A minibinder on a peptidase inhibitor family I36 protein

The surface this binder covers on its target, a peptidase inhibitor family I36 protein, is built largely from strands bearing aromatic and aliphatic side chains. Loops, a short helical stretch and the end of the chain border it. The binder, 67 residues long, lays its first two helices across this surface.

Target sequence: MPSRAAAWECDHGWFCAYDGPHGTQRLTAIYPSACGQIVNIGLEGKGDKMSSYWNRSDRAIWFLNWTGSTWDTLFVTGKYGHQYTVPSHADNKIDAIQLHCIP

Starting binder: NKEMEKEIIELIKHPDPEVREQAIELLKYLREIIPSYFSKKSMKVIRKNIENLKKEGIKSIEELLKQ

Structure prediction before any mutation:
């Protein structure tokens, strides 16, 4: 059982990712900066941790896999989204996110 | 943005229904805010795939794409 941390900790305006499938064990919290910025969210070595996410930011998010030479887009989500479990197809594949500005 | 448009369109054809659903929700949002966001070519692809989208229970996509 997680300690005192509640599930789905994520401040408004942030993108948050979690190791657990239901918003537990937060891996990262990212406040958007430049339009189209790419943020590496994997840890050195494995980079296979994200199992859930909550995009409370004003950016659309591209979930990316590094192919060895280019970024491949696994799936996308809109701004101010809901709490989601990563699709099983993309589980353990997400290396980075790209935060796009949309109206 | 042409690259974003292209990637969204490819994802509505993805074999994983969860991936398709989120791409479609983003597509619906973008069309609502900017009706001309997607090119005529892209809209043809979307309309061609509308039956598969309906069969997967993604409601109201047909209504959004009537034109």
């Amino acid at each position: 059982m997680p300690s005192r941390a509640a599930a789905w900790e994520c401040d408004h305006g942030w993108f948050c990712a979690y190791d657990g499938p239901h918003g537990t064990q937060r891996l990262t919290a990212i406040y958007p900066s430049a339009c189209g910025q790419i943020v590496n969210i994997g840890l050195e070595g494995k980079g296979d941790k994200m199992s859930s996410y909550w995009n409370r930011s004003d950016r659309a998010i591209w979930f990316l896999n590094w192919t060895g030479s280019t970024w491949d887009t696994l799936f996308v989500t809109g701004k101010y989204g809901h709490q989601y479990t990563v699709p099983s197809h993309a589980d353990n594949k997400i290396d980075a996110i790209q935060l796009h500005c949309i109206p | 943005n042409k690259e974003m448009e292209k990637e969204i369109i490819e994802l509505i054809k993805h074999p994983d229904p969860e991936v398709r659903e989120q791409a479609i929700e983003l597509l619906k949002y973008l069309r609502e805010i900017i009706p001309s966001y997607f090119s005529k070519k892209s809209m043809k692809v979307i309309r061609k795939n509308i039956e598969n989208l309906k069969k997967e229970g993604i409601k109201s996509i047909e209504e959004l794409l009537k034109q």

Binding has not been measured, and every structure and effect described here comes from structure prediction. Each mutant is made from the baseline, the best design so far, and compared with it. Edited residues always belong to the binder.

Glu3Lys/Met4Ile alters the first helix, where Glu3 has no steady partner and Met4 lies against the target's Trp62 and His100. It yields a binder predicted to grip about as firmly as the baseline, and is not kept. Ile4 meets the same rings, Lys3 grazes the target's Gln98, and the binder's Leu26 loses the target's Val76. One hydrophobic side chain seems to stand in for another at position 4.

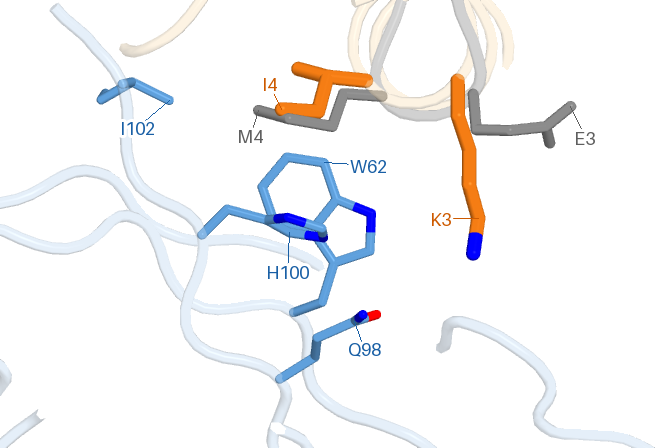
Met4Ile/Glu3Lys near target Trp62, Gln98 and His100, with old side chains gray, new ones orange and target residues blue. Each close-up shows one of several predicted models, with close polar atoms joined by dashes; the text goes by what most predictions agree on, which may be fewer bonds.

Ala23Ile/Ile33Leu changes the second helix, where Ala23 skims the target's Val76 and Ile33 rests on its Pro103. The predicted effect is that binding gets much weaker, and the baseline stands. No reliable bound arrangement emerges. Isoleucine may be too bulky for the space alanine occupies, although either edit could be responsible.

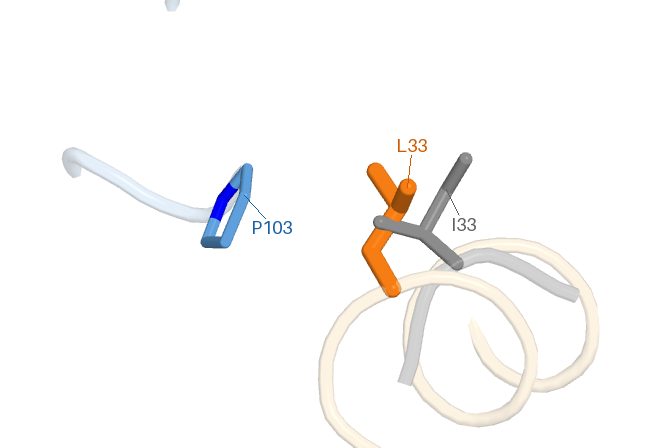
Ile33Leu beside target Pro103.

Ile8Asp/Gln22Arg/Leu26Tyr/Ile33Met spans both helices. On the target, Ile8 touches Trp62, Leu26 covers Ala60, Trp62 and Val76, and Ile33 meets Pro103, while Gln22 lies against Tyr84 and hydrogen-bonds to Tyr53 and Thr77. This variant is predicted to be far less able to bind and is dropped. Its position on the target is uncertain. A charge beside the tryptophan and larger side chains at the center could both disrupt packing.

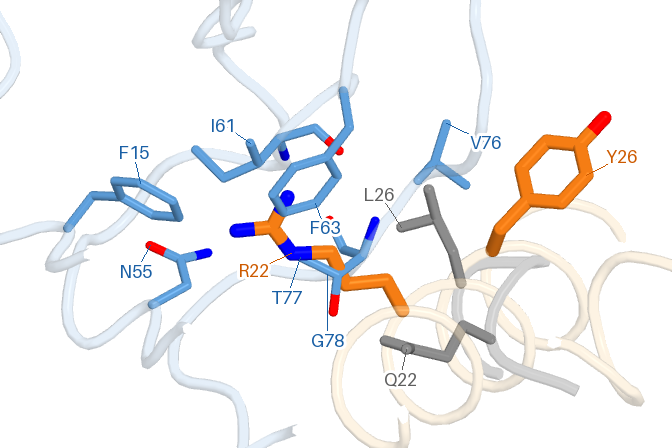
Leu26Tyr/Gln22Arg, overlaid on the baseline pose, near target Val76, Thr77 and Gly78.

Gln22Ser/Tyr29Arg replaces the same glutamine and a tyrosine that lies against the target's Lys79 and Ile102, hydrogen-bonding to Lys79 and the Pro103 backbone. The resulting binder is expected to grip far less firmly and is set aside. The model cannot place it with confidence. Serine may be too short for glutamine's partners, and arginine would bring positive charge toward a lysine.

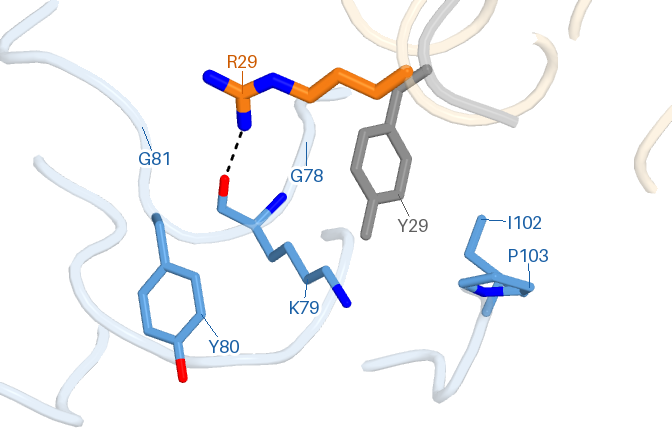
Tyr29Arg near target Lys79, Ile102 and Pro103.

Met4His/Glu7Ile edits the methionine on the target's Trp62 and His100, and a glutamate that leans on Trp62 and hydrogen-bonds to it and to the target's Thr73. Binding is predicted to get weaker, so the baseline stays. Both new residues touch the same partners, but the isoleucine side chain cannot form hydrogen bonds, and the binder's Leu26 leaves the target's Ala60. The lost bonds are a plausible cause, as is the more polar residue at position 4.

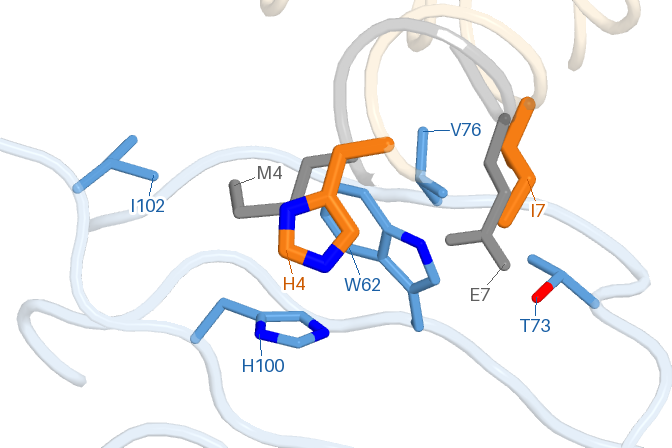
Met4His/Glu7Ile near target Trp62, Thr73 and His100.

Met4Ile/Asp16Tyr/Glu18Trp/Val19Ile combines the earlier methionine edit with changes around the start of the second helix. There, Asp16 touches the target's His89, Glu18 brushes its Pro87 and Ser88, and Val19 sits on its Phe75 and Pro87. This variant is predicted to be better able to bind and becomes the baseline.

Trp18 now spreads over the target's Phe75, Tyr84 and Pro87. Tyr16 meets His89, Ile19 meets Phe75 and His89, and Ile4 keeps the methionine's partners. Aromatic rings fit well against proline and other rings, so the added nonpolar contact probably outweighs what is lost: the hydrogen bonds from the binder's Glu7 to Thr73 and Gln22 to Thr77, and its His14 contact with His89. No edit is isolated, though the earlier neutral result with Met4Ile points toward the other three.

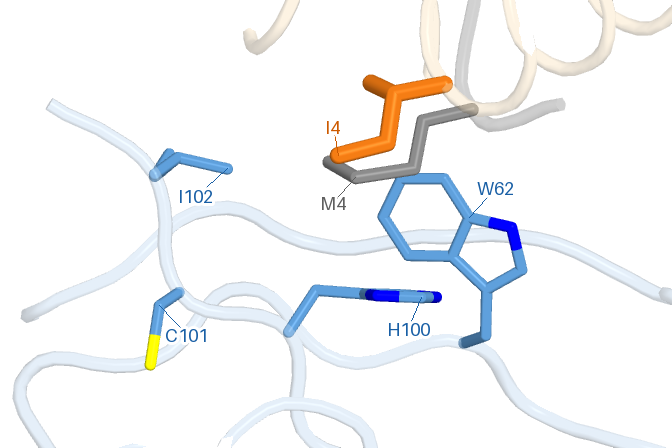
Met4Ile near target Trp62, His100 and Ile102.

Ile19Tyr/Gln22Leu/Leu26Met/Ile34Ala alters residues that touch, respectively, the target's Phe75 and His89, Tyr84, Trp62 and Val76, and Pro103. It yields a binder expected to grip much less firmly, and is discarded. No dependable complex is found. Tyrosine may crowd Phe75 while alanine withdraws contact from Pro103, but the effects cannot be separated.

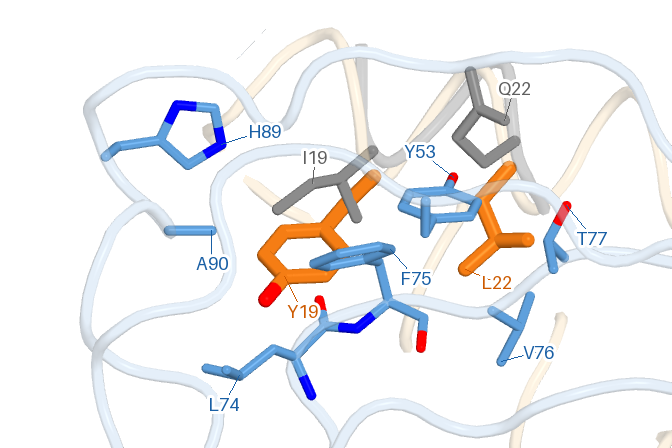
Ile19Tyr/Gln22Leu, overlaid on the baseline pose, near target Tyr53, Phe75 and His89.

Trp18Glu/Gln22Tyr replaces the tryptophan over the target's Phe75, Tyr84 and Pro87, and the glutamine beside Tyr84. The predicted effect is much weaker binding, and neither edit is kept. The binder has no convincing placement. Since the starting design docks with Glu18, loss of the tryptophan may not be the whole explanation, and Tyr22 may be too large.

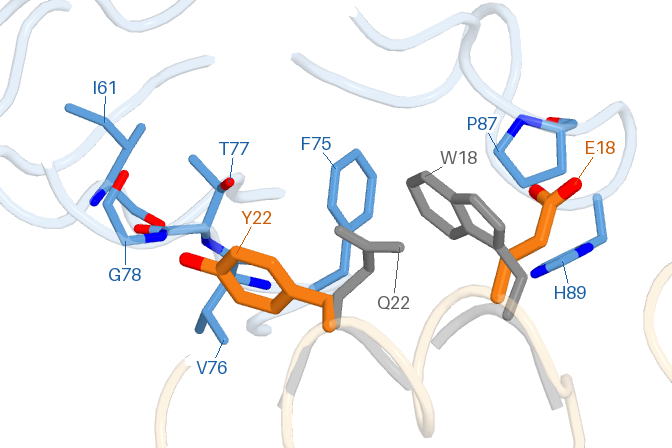
Trp18Glu/Gln22Tyr, overlaid on the baseline pose, near target Phe75, Thr77 and Pro87.

Glu3Lys/Ile34Val changes opposite ends of the interface: Glu3 has no lasting target contact, and Ile34, in the loop after the second helix, touches the target's Pro103. This variant is modelled as better able to bind and becomes the baseline. Lys3 only brushes the target's Gln98, Val34 stays on Pro103, and the binder's Ile33 regains contact with that proline. The smaller valine may let its neighbor settle, a reading consistent with the earlier neutral mutant containing Glu3Lys, but neither edit is tested alone.

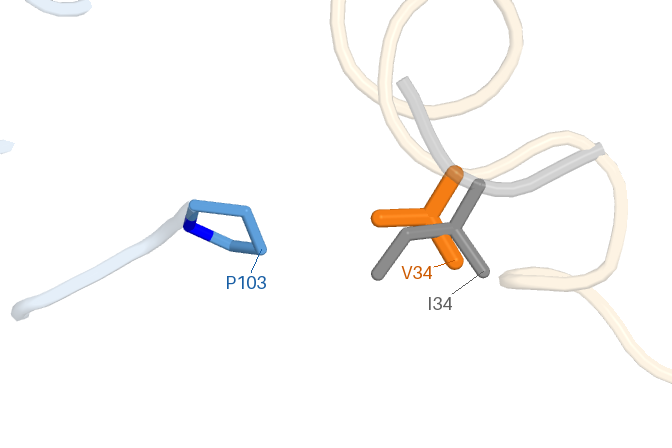
Ile34Val beside target Pro103.

Glu7Asp/Leu11Ile/Leu26Phe/Leu30Phe edits the glutamate bonded to the target's Trp62 and three leucines. On the target, Leu11 covers Phe75 and Val76, Leu26 covers Ala60, Trp62 and Val76, and Leu30 meets Ile102. The binder it yields is predicted to grip far less firmly, and the baseline holds. Its docking is unresolved. The phenylalanines may overfill the interface, and the shorter aspartate may not reach Trp62.

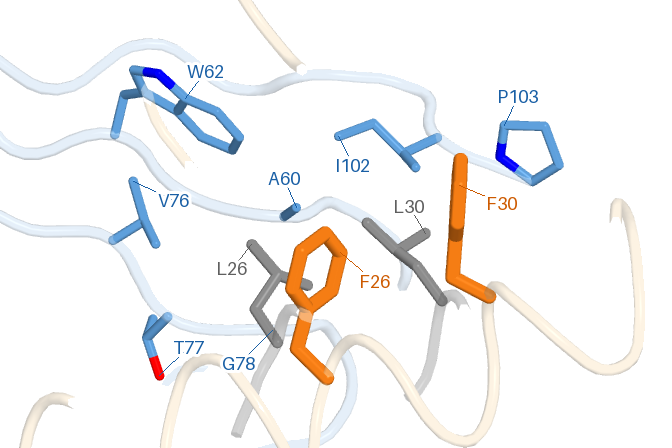
Leu26Phe/Leu30Phe near target Trp62, Val76 and Ile102.

Ile4Leu/Leu11Gln/Ala23Ser/Leu30Ala changes Ile4 on the target's Trp62 and His100, Leu11 on its Phe75 and Val76, Ala23 at the edge of its Val76, and Leu30 on its Ile102. Binding is expected to get much weaker, and the mutant is dropped. The model gives no trustworthy complex. Polar groups near Val76 and a shortened side chain near Ile102 would probably erode hydrophobic contact.

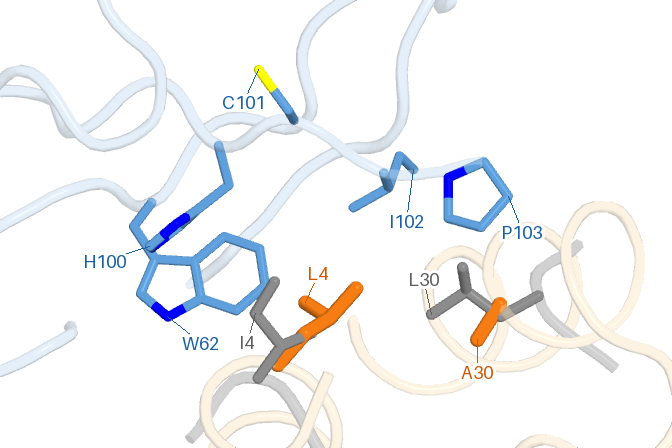
Ile4Leu/Leu30Ala, overlaid on the baseline pose, near target Trp62, His100 and Ile102.

Glu7Thr/Leu11Phe/Leu26Val/Tyr29Ile replaces the glutamate at the target's Trp62, both leucines on its Val76, and the tyrosine spanning its Lys79, Ile102 and Pro103. This variant is modelled as far less able to bind and is not kept. Where it would sit is unclear. Isoleucine lacks tyrosine's hydroxyl, and enlarging one leucine while shrinking the other may spoil the fit.

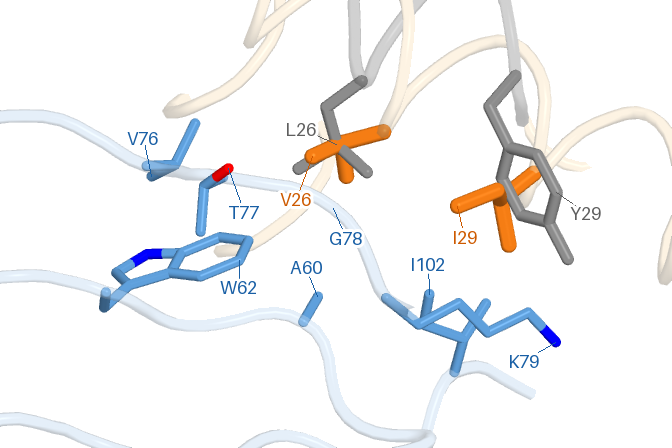
Leu26Val/Tyr29Ile near target Trp62, Val76 and Lys79.

Ile8Pro/Leu11His/Ile19Tyr/Ile33Arg edits hydrophobic residues resting, respectively, on the target's Trp62, Phe75 and Val76, Phe75, and Pro103. It yields a binder with a much looser predicted grip, leaving the baseline in place. No credible binding mode appears. Proline could break the first helix, and the other replacements bring polar groups to nonpolar contacts.

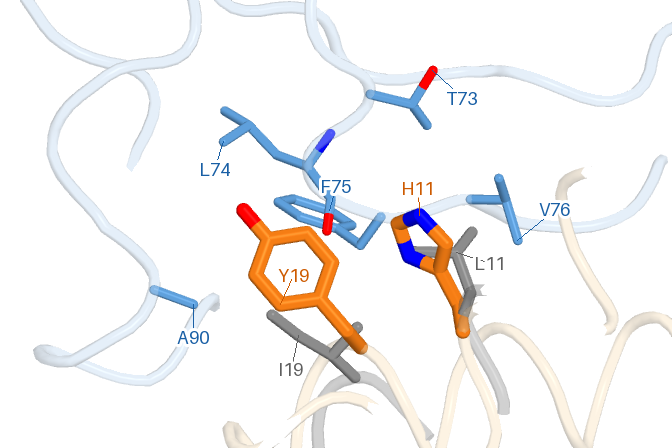
Ile19Tyr/Leu11His, overlaid on the baseline pose, near target Phe75, Val76 and Ala90.

Trp18Glu/Gln22Tyr returns on the current baseline, where Trp18 covers the target's Phe75, Pro87 and Ala90, and Gln22 still touches its Tyr84. The computed effect is again much weaker binding, and the pair is dropped. Placement remains uncertain, so the edits now present at positions 3 and 34 apparently cannot compensate.

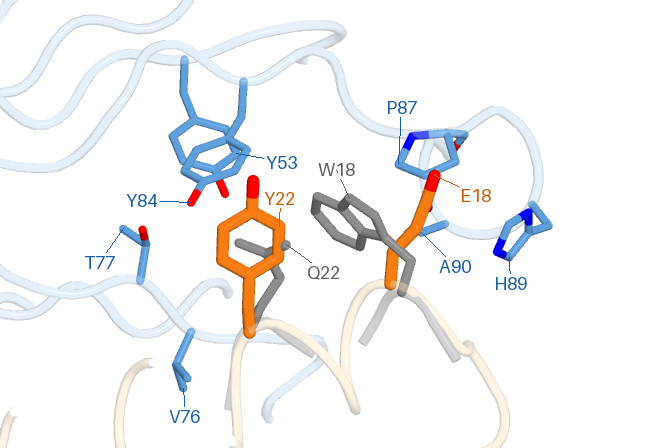
Trp18Glu/Gln22Tyr, overlaid on the baseline pose, near target Tyr84, Pro87 and Ala90.

Glu7Asp/Ile19Asn/Tyr29Leu/Leu30Val changes Glu7 at the target's Trp62, Ile19 at its Phe75, Tyr29 at its Lys79, Ile102 and Pro103, and Leu30 at its Ile102. This variant is predicted to be far less able to bind and is set aside. The model settles on no firm arrangement. Shorter side chains may miss their partners, and asparagine is a poor match for a phenyl ring.

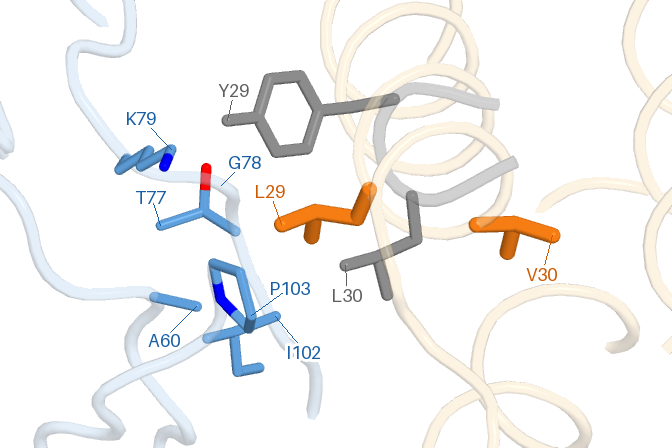
Tyr29Leu/Leu30Val near target Lys79, Ile102 and Pro103.

Lys3Leu/Leu11Lys/Ile19Leu/Ile33Val alters Lys3 near the target's Gln98, Leu11 on its Phe75 and Val76, Ile19 on its Phe75, and Ile33 on its Pro103. The resulting binder is expected to grip far less firmly and is discarded. It cannot be positioned reliably. A lysine charge against a hydrophobic patch is the most obvious suspect, though an unproven one.

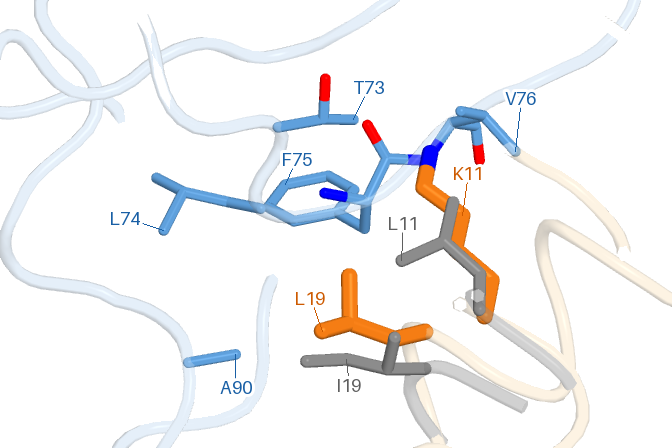
Leu11Lys/Ile19Leu, overlaid on the baseline pose, near target Phe75, Val76 and Ala90.

Trp18Asp/Leu30Ile replaces the tryptophan on the target's Phe75, Pro87 and Ala90 and the leucine on its Ile102. Binding is predicted to get much weaker, and the baseline stays. Asp18 keeps Pro87 and hydrogen-bonds to the target's His89, but gives up Phe75 and Ala90, while Ile30 still meets Ile102.

Elsewhere, the binder's Ile4 reaches Ile102, Ile19 reaches Pro87 and Gln22 bonds to Tyr53, but Glu7 no longer leans on Trp62, and Tyr29 loses its Lys79 bond and Ile102 contact. The new contacts probably cannot replace the broad tryptophan surface, although Ile30 may share the blame by unsettling neighboring Tyr29.

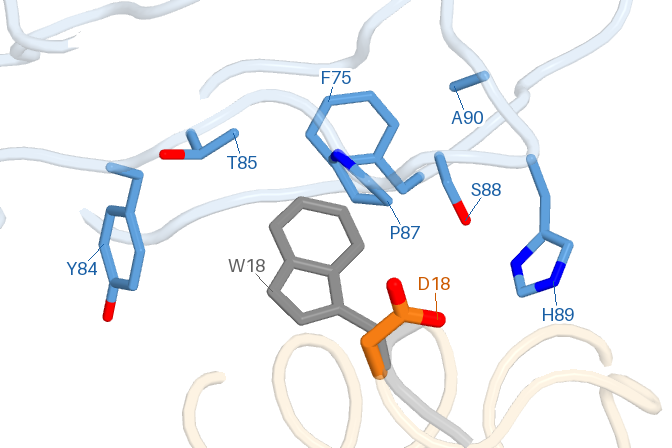
Trp18Asp near target Phe75, Pro87, His89 and Ala90.

The best design overall carries Glu3Lys/Met4Ile/Asp16Tyr/Glu18Trp/Val19Ile/Ile34Val. Its interface is modelled with confidence, and it is predicted to bind far better than the starting design.

Final binder: NKKIEKEIIELIKHPYPWIREQAIELLKYLREIVPSYFSKKSMKVIRKNIENLKKEGIKSIEELLKQ

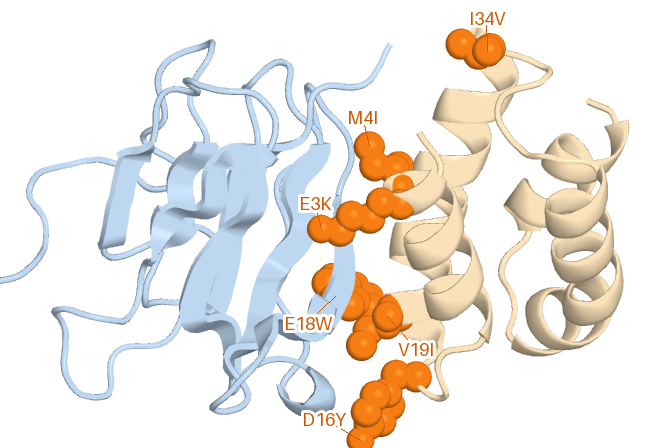
The final complex, with the target pale blue, the binder pale orange and side chains that differ from the start as orange spheres.

The predictions favor a closely fitted hydrophobic strip over the target's Trp62, Phe75 and Val76, supplied by aliphatic side chains at binder positions 4, 8, 11, 19 and 26, with a small alanine at 23. At one edge, they favor binder Trp18 over the target's Phe75, Pro87 and Ala90, and Tyr16 against its His89. At the other, binder Leu30, Ile33 and Val34 cover the target's Ile102 and Pro103. The polar side chains worth retaining are Glu7, bonded to the target's Trp62; Gln22, beside its Tyr84; and Tyr29, bonded to its Lys79 and Pro103 backbone.

The predictions disfavor charge within the hydrophobic strip, proline in the first helix, extra bulk at positions 22, 23 and 26, an acid in place of Trp18, and loss of the hydrogen-bonding groups at 7 and 29. Because every mutant combines edits, these preferences are inferences from groups of changes.